Substitutions in an antibody Fv against a DUF1653 protein

A loop tyrosine, with a phenylalanine beside it, marked the modelled binding site on a DUF1653 domain-containing protein from the TACK group.

Target sequence: MTEDKFKNEKIKLTPETGFNLVGMDYFAEPGNQLYLVEHFEMYQDALNAKKDRKNPDEYFVLYKGTGEEFFCR

Starting antibody Fv: VH: QVQLQQPGAELVKPGASVKLSCKASGYSFTFSLMHWVKQRPGRGLEWIGRIPTIFDAAKYNEKFKSKATLTVDKPSSTAYMQLSSLTSEDSAVYYCARFDLSTYPLYLYWGQGTTLTVSS VL: QAVVTQESALTTSPGETVTLTCRSSTGAVGTSYYVNWVQEKPDHLFTGLIGGTSSRMPGVPARFSGSLIGDKAALTITGAQTEDEAIYFCALSNNRGMVFGGGTKLTVL

The predicted pose of the binder on its target:
């Protein structure tokens, strides 16, 4: 199922500790739409890295405790 | 096939707000990229913004940032666009258009449009 | 910021081949954008034709084909028919949004 593919991408990219900056490519094939940009130990570092990107709205900080919802700014 | 249902017409007064709906029927709404488009005679098509159904991450054409607000209600499979502080310049046909992100290649499916008339 | 340019009008005859083009002010269309072609018929009837530059949507007649010609996207109608009289828009998409060309009014006489 395509919903399962997206859920699996999210699970793969949720770190056990710390924070992952993750990008979304809406125009990629299903199963390849999320990608890891970088892992951070500190939330603020991940957030700063997001804000420094040309198009911050395409990037998300993913961390444990958001496994069912993976958005934060 | 995928159907996007929009009301045919809305009549509103200047200064009011309106919330236009776009209901998906018969198929999964949960992995969509929903676009909104304005058409006026002689002005072509203007992209207003888009909202993915899996994130609350709407993005807008700068021209429409203070005019339009996009939301999604997943339980009802409905996308919404609220237009505020209406003027006669907002009279137009408004379309929703959808990419199904669970498929490839991506095809653009159109609603039938809502004709908005802003009149005293 | 891109300006997307299409022919404003083209005239063809039944049975002839006609090609509509779509150019972006920002450079090569095929590398920068996800390309869709859309047909508008009377009473604001919008129907998707092509996605991903060249892939026909289910139910679209085989006479419609999409391609790249240099820096432009192209929609070719091989063996045009009277019912193909319509306005054709290209839509150029990326993660940030979508921009439309001005539309080509195709007349079939």
């Amino acid at each position: 199922m395509t919903e399962d593919k997206f859920k699996n991408e999210k699970i793969k990219l949720t770190p056990e500790t710390g924070f992952n900056l993750v990008g979304m490519d809406y125009f990629a094939e299903p199963g390849n739409q999320l990608y890891l940009v970088e892992h951070f130990e500190m939330y603020q570092d991940a957030l700063n890295a997001k804000k420094d990107r040309k198009n911050p709205d395409e990037y998300f900080v993913l961390y444990k405790g958001t496994g069912e919802e993976f958005f934060c700014r | 096939q995928v159907q996007l249902q929009q009301p045919g017409a809305e009549l509103v007064k200047p200064g009011a707000s309106v919330k236009l709906s776009c209901k998906a029927s018969g198929y999964s709404f949960t992995f969509s990229l929903m676009h909104w488009v304005k058409q006026r005679p002689g002005r072509g098509l203007e992209w207003i913004g888009r909202i993915p159904t899996i994130f609350d991450a709407a993005k807008y054409n700068e021209k429409f940032k203070s005019k339009a607000t996009l939301t999604v209600d997943k339980p009802s499979s409905t996308a919404y666009m609220q237009l505020s502080s209406l003027t006669s310049e907002d009279s137009a046909v408004y379309y929703c258009a959808r990419f199904d992100l669970s498929t490839y290649p991506l095809y653009l499916y159109w609603g039938q449009g809502t004709t908005l008339t802003v009149s005293s | 910021q891109a300006v997307v340019t299409q022919e404003s009008a083209l005239t063809t005859s039944p049975g002839e081949t006609v090609t509509l083009t779509c150019r972006s002010s920002t450079g090569a269309v095929g590398t920068s954008y996800y390309v869709n072609w859309v047909q508008e018929k009377p009473d604001h009837l919008f129907t998707g034709l092509i996605g991903g530059t060249s892939s026909r949507m289910p139910g679209v007649p085989a006479r419609f084909s999409g391609s790249l010609i240099g820096d432009k996207a192209a929609l070719t109608i091989t063996g045009a028919q009277t019912e193909d009289e319509a306005i054709y828009f290209c839509a150029l998409s990326n993660n940030r949004g979508m921009v439309f060309g001005g539309g080509t009014k195709l007349t079939v006489l």

Numbering is sequential along each chain, and antibody residues are labelled VH or VL. Initially, target Y26 lay among VH L33, P52, F55 and L101, while target F27 met both chains. Flanking this loop were a target helix bearing T2, E3 and F6, and an acidic loop bearing D57 and E58. Every structure here, and every gain, loss or tie, came from calculation rather than measurement. Each design was built on and compared with the reference, the best design up to that point.

1. VH P52->A in CDR-H2 and VH S102->Q in CDR-H3 were predicted to improve binding. The alanine kept the proline's contact with target Y26. Where serine had simply rested against target T2, glutamine added hydrogen bonds through both side chain and backbone. Better anchoring of the helix may explain the gain, although neither substitution was tested alone. Both were carried forward.

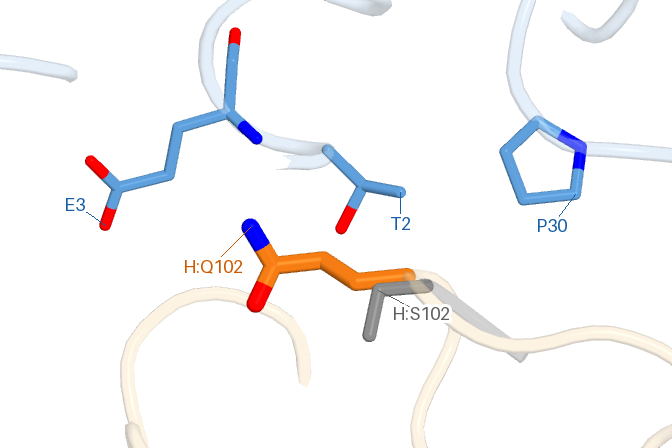
VH S102->Q is shown with target T2, E3 and P30, with the old side chain gray, the new one orange and target residues blue. Each close-up shows one of several predicted models, with close polar atoms joined by dashes; some don't hold up in repeat predictions, and the text doesn't count them.

2. With VH Y104->F in CDR-H3 and VL N95->R in CDR-L3, computed binding went down. Phenylalanine preserved the contacts with target A28, E29 and P30, so suspicion fell on the arginine. The compact asparagine had hydrogen-bonded to target E58 and the backbone of M24 and Y26, whereas its longer replacement only grazed the surface. The salt bridge from VH K59 to target D57 also disappeared. The reference stood.

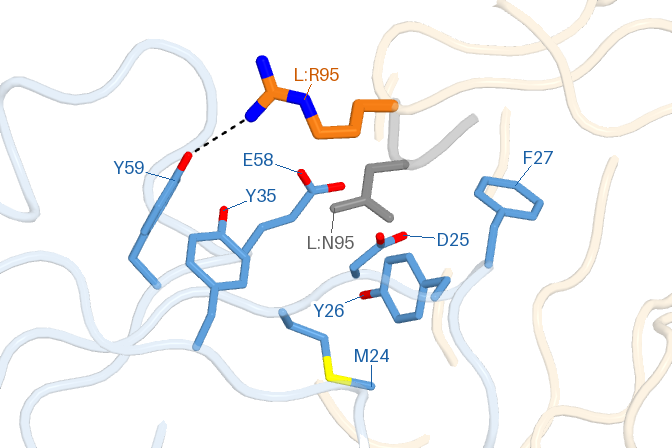
VL N95->R is shown with target M24, Y26, F27 and E58.

3. VH L106->Q in CDR-H3 and VL Y34->W in CDR-L1 left predicted binding essentially unchanged. Both positions still lay against target F27, and the glutamine added hydrogen bonds to the backbone of target Y26 and A28. Those bonds may only have repaid the cost of taking an amide out of water. Neither substitution was kept.

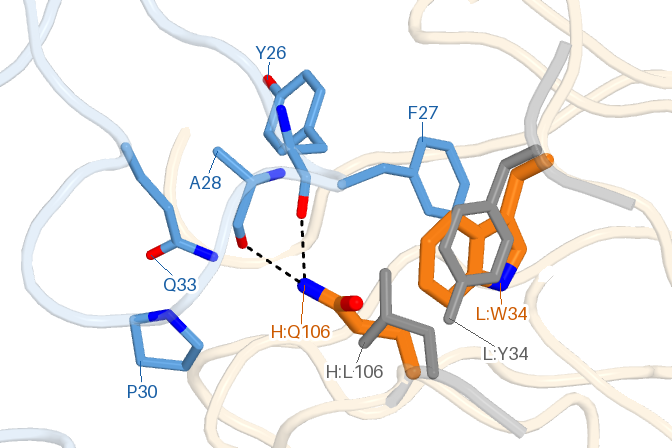
VH L106->Q and VL Y34->W appear beside target Y26, F27 and A28.

4. VH A52->D made no appreciable difference to computed binding. Aspartate retained the contact with target Y26 and added a hydrogen bond to it, but VH F55 and VL N95 lost their packing against that tyrosine. The exchange apparently came out even, and alanine stayed.

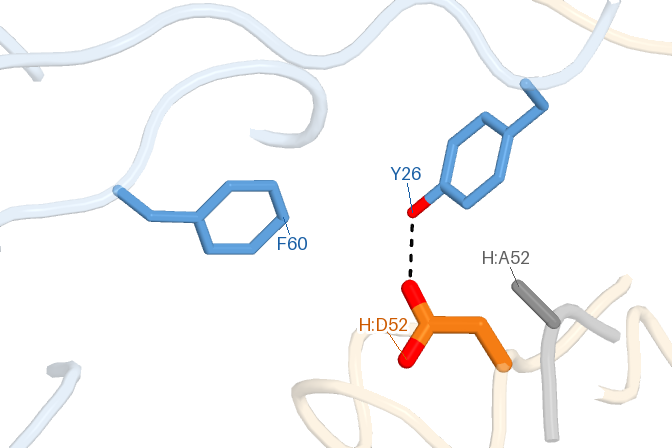
VH A52->D is drawn with target Y26 and F60.

5. The calculation favored VH L106->K together with VL S32->R in CDR-L1. Lysine's hydrocarbon stem maintained leucine's contact with target F27, while its amino group hydrogen-bonded to the backbone of target Y26 and A28. VL position 32 had no lasting contact before or after. Since glutamine had reached the same backbone without benefit in design 3, added positive charge near an acidic target may have mattered, from either position. Both entered the reference.

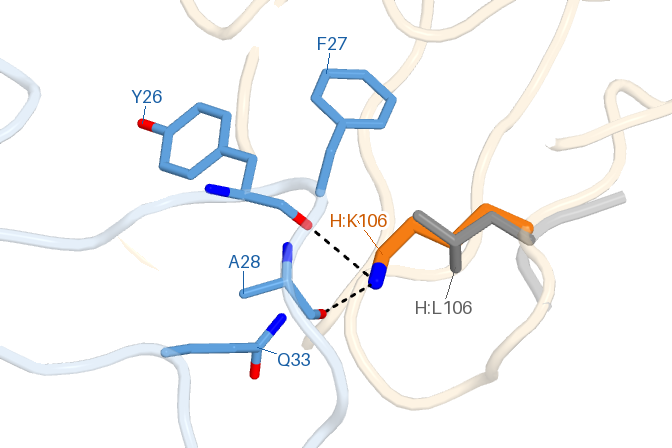
VH L106->K is shown with target Y26, F27, A28 and Q33.

6. Predicted binding was sharply reduced by VH F55->I in CDR-H2 and VH L101->Y in CDR-H3. The phenylalanine had spanned target M24, Y26, F60 and F70, but isoleucine reached only F60. Tyrosine reproduced the leucine's contacts with target M24, Y26 and Q33. Losing the broad ring over a hydrophobic patch seemed the likelier cause, and the pair was dropped.

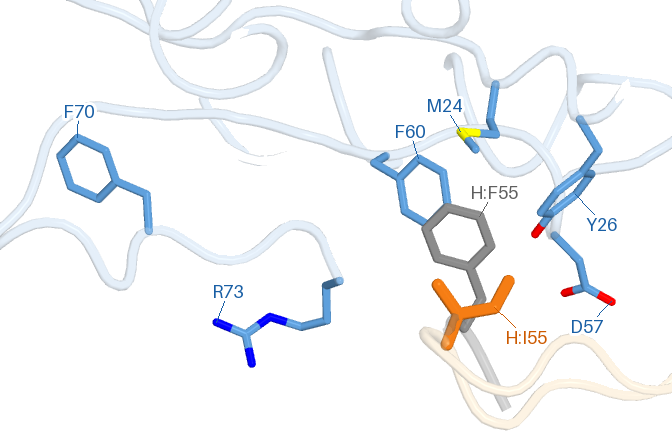
VH F55->I appears with target M24, Y26, F60 and F70.

7. VL S93->G in CDR-L3 was about neutral in the calculation. Serine had sat against target F27, which glycine scarcely reached, suggesting that this small contact contributed little. The reference kept serine.

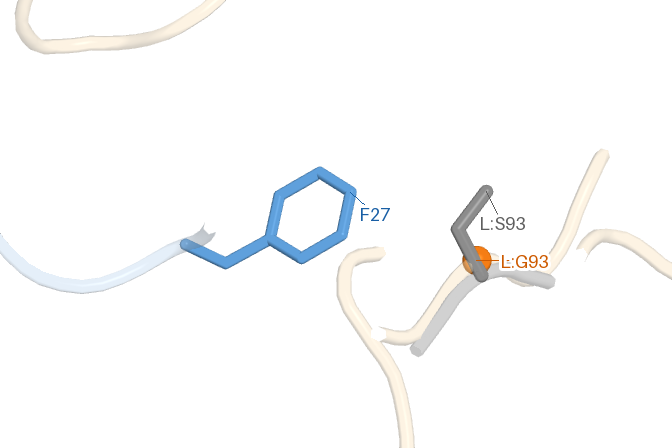
VL S93->G is drawn beside target F27.

8. On making VL R96->D in CDR-L3, computed binding went up. Arginine had contacted target N55 and formed a salt bridge with target E58, whereas aspartate merely brushed N55. However, target E58 now paired with VH R50 and lay against VH F55 and A57, giving up its contacts with VL N95. The benefit probably came from this change of partners around the acidic loop. The aspartate was retained.

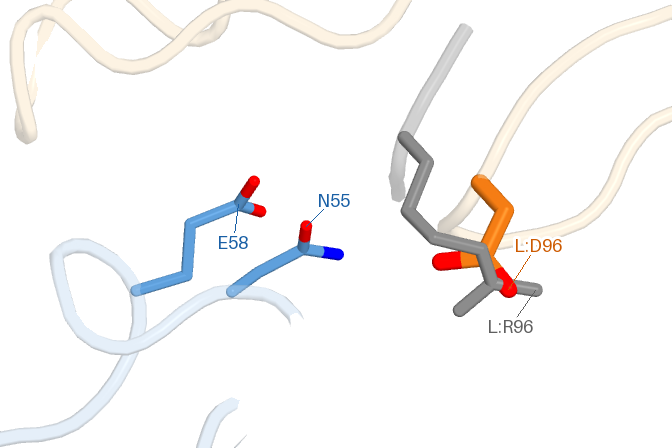
VL R96->D is shown with target N55 and E58.

9. VH F31->V in CDR-H1 and VH A52->V were predicted to impair binding. Valine at VH 31 lost the ring's contact with target F6, and VH I54 parted from F6 too. Valine at VH 52 still met target Y26. A loosened hold on the helix was the simplest reading, and neither substitution went forward.

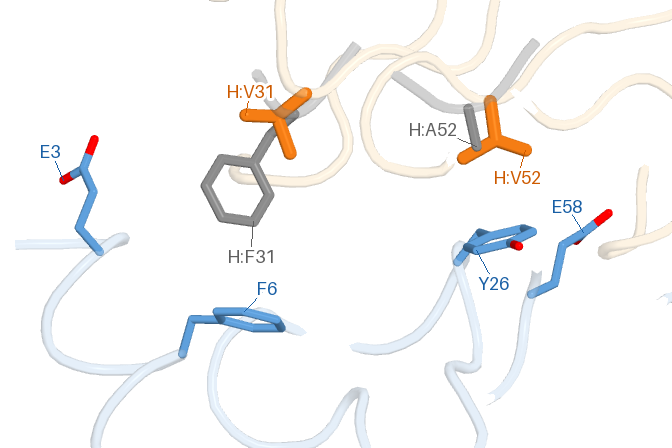
VH F31->V and VH A52->V appear with target E3, F6, Y26 and E58.

10. The combination of VH F31->M and VH L33->P, both in CDR-H1, was strongly disfavored by the calculation. Methionine maintained contact with target F6. Leucine had touched both target Y26 and F27, but proline reached only Y26, from which VH A52 also separated. Proline lacks a backbone NH and restricts the chain, so it may have distorted the seat for the aromatic pair. The reference remained in place.

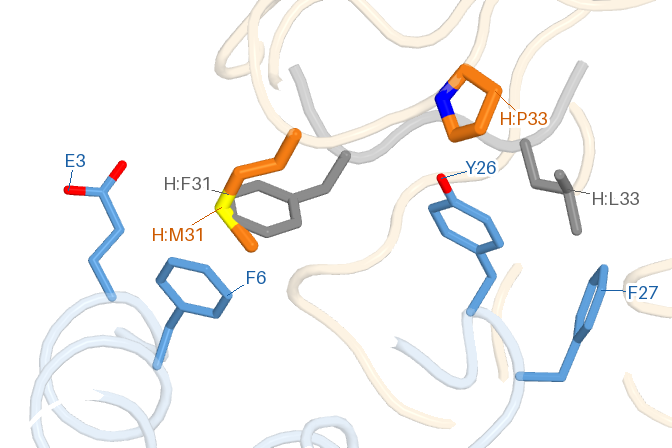
VH F31->M and VH L33->P are drawn with target F6, Y26 and F27.

11. Computed binding fell steeply with VH F99->D and VH Y104->L in CDR-H3. Aspartate all but lost the phenylalanine's contact with target F27, and a charge beside that nonpolar ring was probably costly. Leucine met target E29 and P30 where tyrosine had met A28 and E29, and VH K106 lost its hydrogen bond to the target A28 backbone. Either substitution could have contributed, and both were discarded.

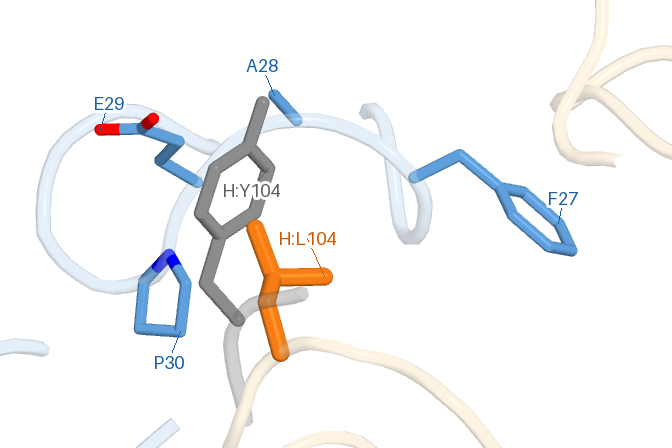
VH Y104->L is shown with target F27, A28, E29 and P30.

12. VH L33->Y alone greatly reduced predicted binding. Tyrosine kept leucine's contact with target F27 but not Y26, and the antibody shifted on the target. VH A52 left target Y26, while VH F31 and I54 left target F6. The ring appeared too bulky for this position, and new contacts with target F71 and E58 did not compensate. Leucine stayed.

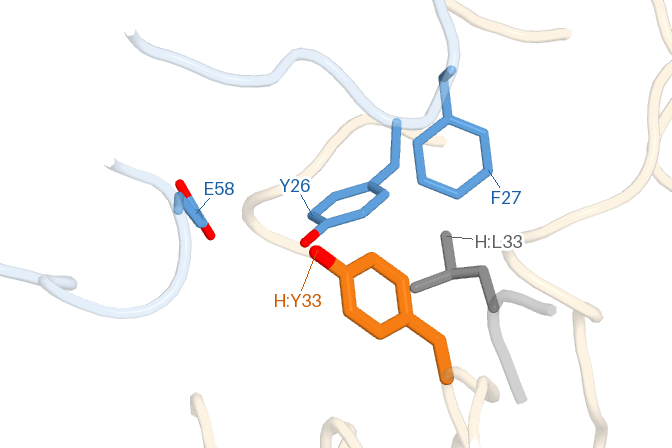
VH L33->Y appears with target Y26, F27 and E58.

13. VH A57->R in CDR-H2 and VH Q102->L were predicted to impair binding severely. Arginine traded alanine's contact with target E58 for a salt bridge to target D57. Leucine preserved the backbone hydrogen bond to target T2 and extended the packing to E3 and F6. These local gains did not explain the result. Indirect effects may have: VL D96 came close to the like-charged target E58, and VH K106 lost its bond to target A28. The pair was not kept.

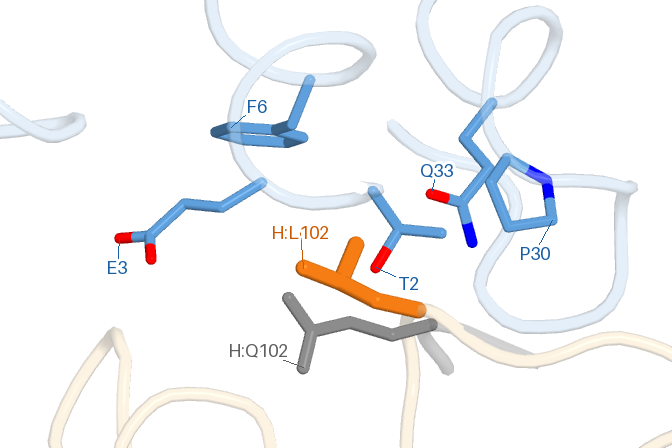
VH Q102->L is drawn with target T2, E3 and F6.

14. With VH Q102->V and VL N95->W, predicted binding dropped markedly. The complex could not be modelled reliably, so the new contacts were unknown. In the reference, glutamine had held target T2, and asparagine the backbone of target M24 and Y26. Tryptophan may have been too large to replace that amide, consistent with design 2, but the valine could not be cleared. Neither was adopted.

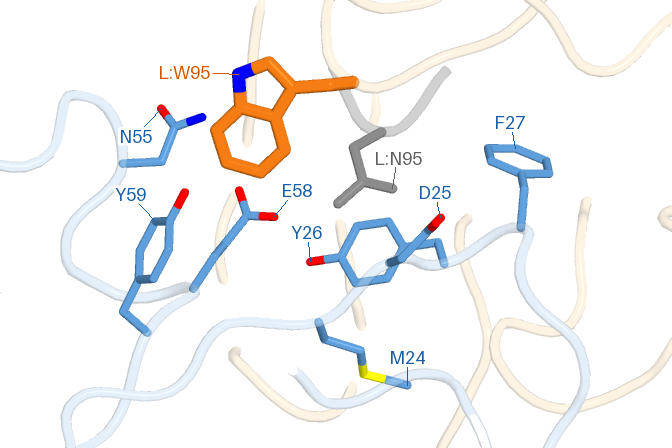
VL N95->W is shown with target M24, Y26, F27 and E58, with the variant laid onto the earlier design's pose.

15. The calculation heavily disfavored VH L33->F. Like leucine, phenylalanine touched target Y26 and F27, yet VH A52 again lost target Y26, and VH F31 and I54 lost target F6. The resemblance to design 12 suggested that ring bulk, more than tyrosine's hydroxyl, displaced the neighbours. The reference was unchanged.

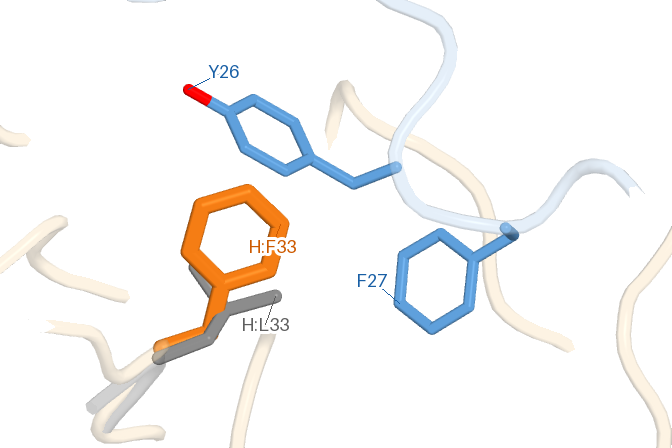
VH L33->F appears with target Y26 and F27, with the old binder laid onto the new pose.

Design 8 was the best overall, carrying VH P52->A, S102->Q and L106->K with VL S32->R and R96->D. Its predicted binding was far better than that of the starting antibody, and its interface was modelled with confidence.

Final sequence: VH: QVQLQQPGAELVKPGASVKLSCKASGYSFTFSLMHWVKQRPGRGLEWIGRIATIFDAAKYNEKFKSKATLTVDKPSSTAYMQLSSLTSEDSAVYYCARFDLQTYPKYLYWGQGTTLTVSS VL: QAVVTQESALTTSPGETVTLTCRSSTGAVGTRYYVNWVQEKPDHLFTGLIGGTSSRMPGVPARFSGSLIGDKAALTITGAQTEDEAIYFCALSNNDGMVFGGGTKLTVL

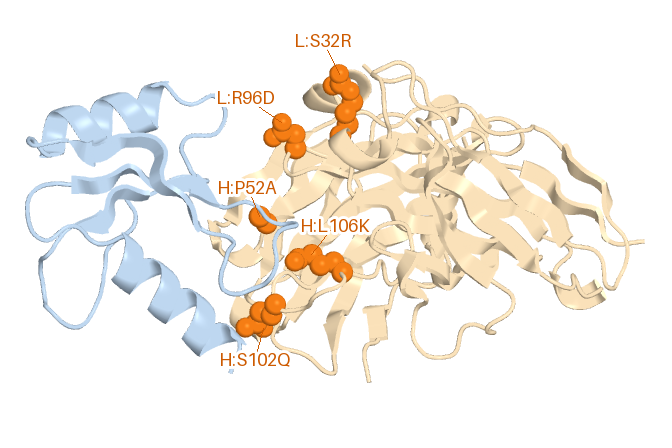
The whole final complex is shown with the target pale blue, the binder pale orange and the side chains that differ from the start as orange spheres.

Overall, the predictions favored a hydrophobic seat for target Y26 and F27, with leucine at VH 33, phenylalanine at VH 55 and 99, and a small residue at VH 52. They favored polar side chains reaching that loop's backbone, namely lysine at VH 106 and asparagine at VL 95. The target helix was best served by VH F31 and I54 against F6 and VH Q102 against T2. Near the acidic loop, aspartate was preferred to arginine at VL 96, with VH R50 supplying the salt bridge to target E58. The clearest thing to avoid was an aromatic ring at VH 33. On the less direct evidence of paired substitutions, the predictions also argued against proline there, small branched replacements for VH F31 or F55, an acid at VH 99, aliphatic side chains at VH 102 and bulky ones at VL 95.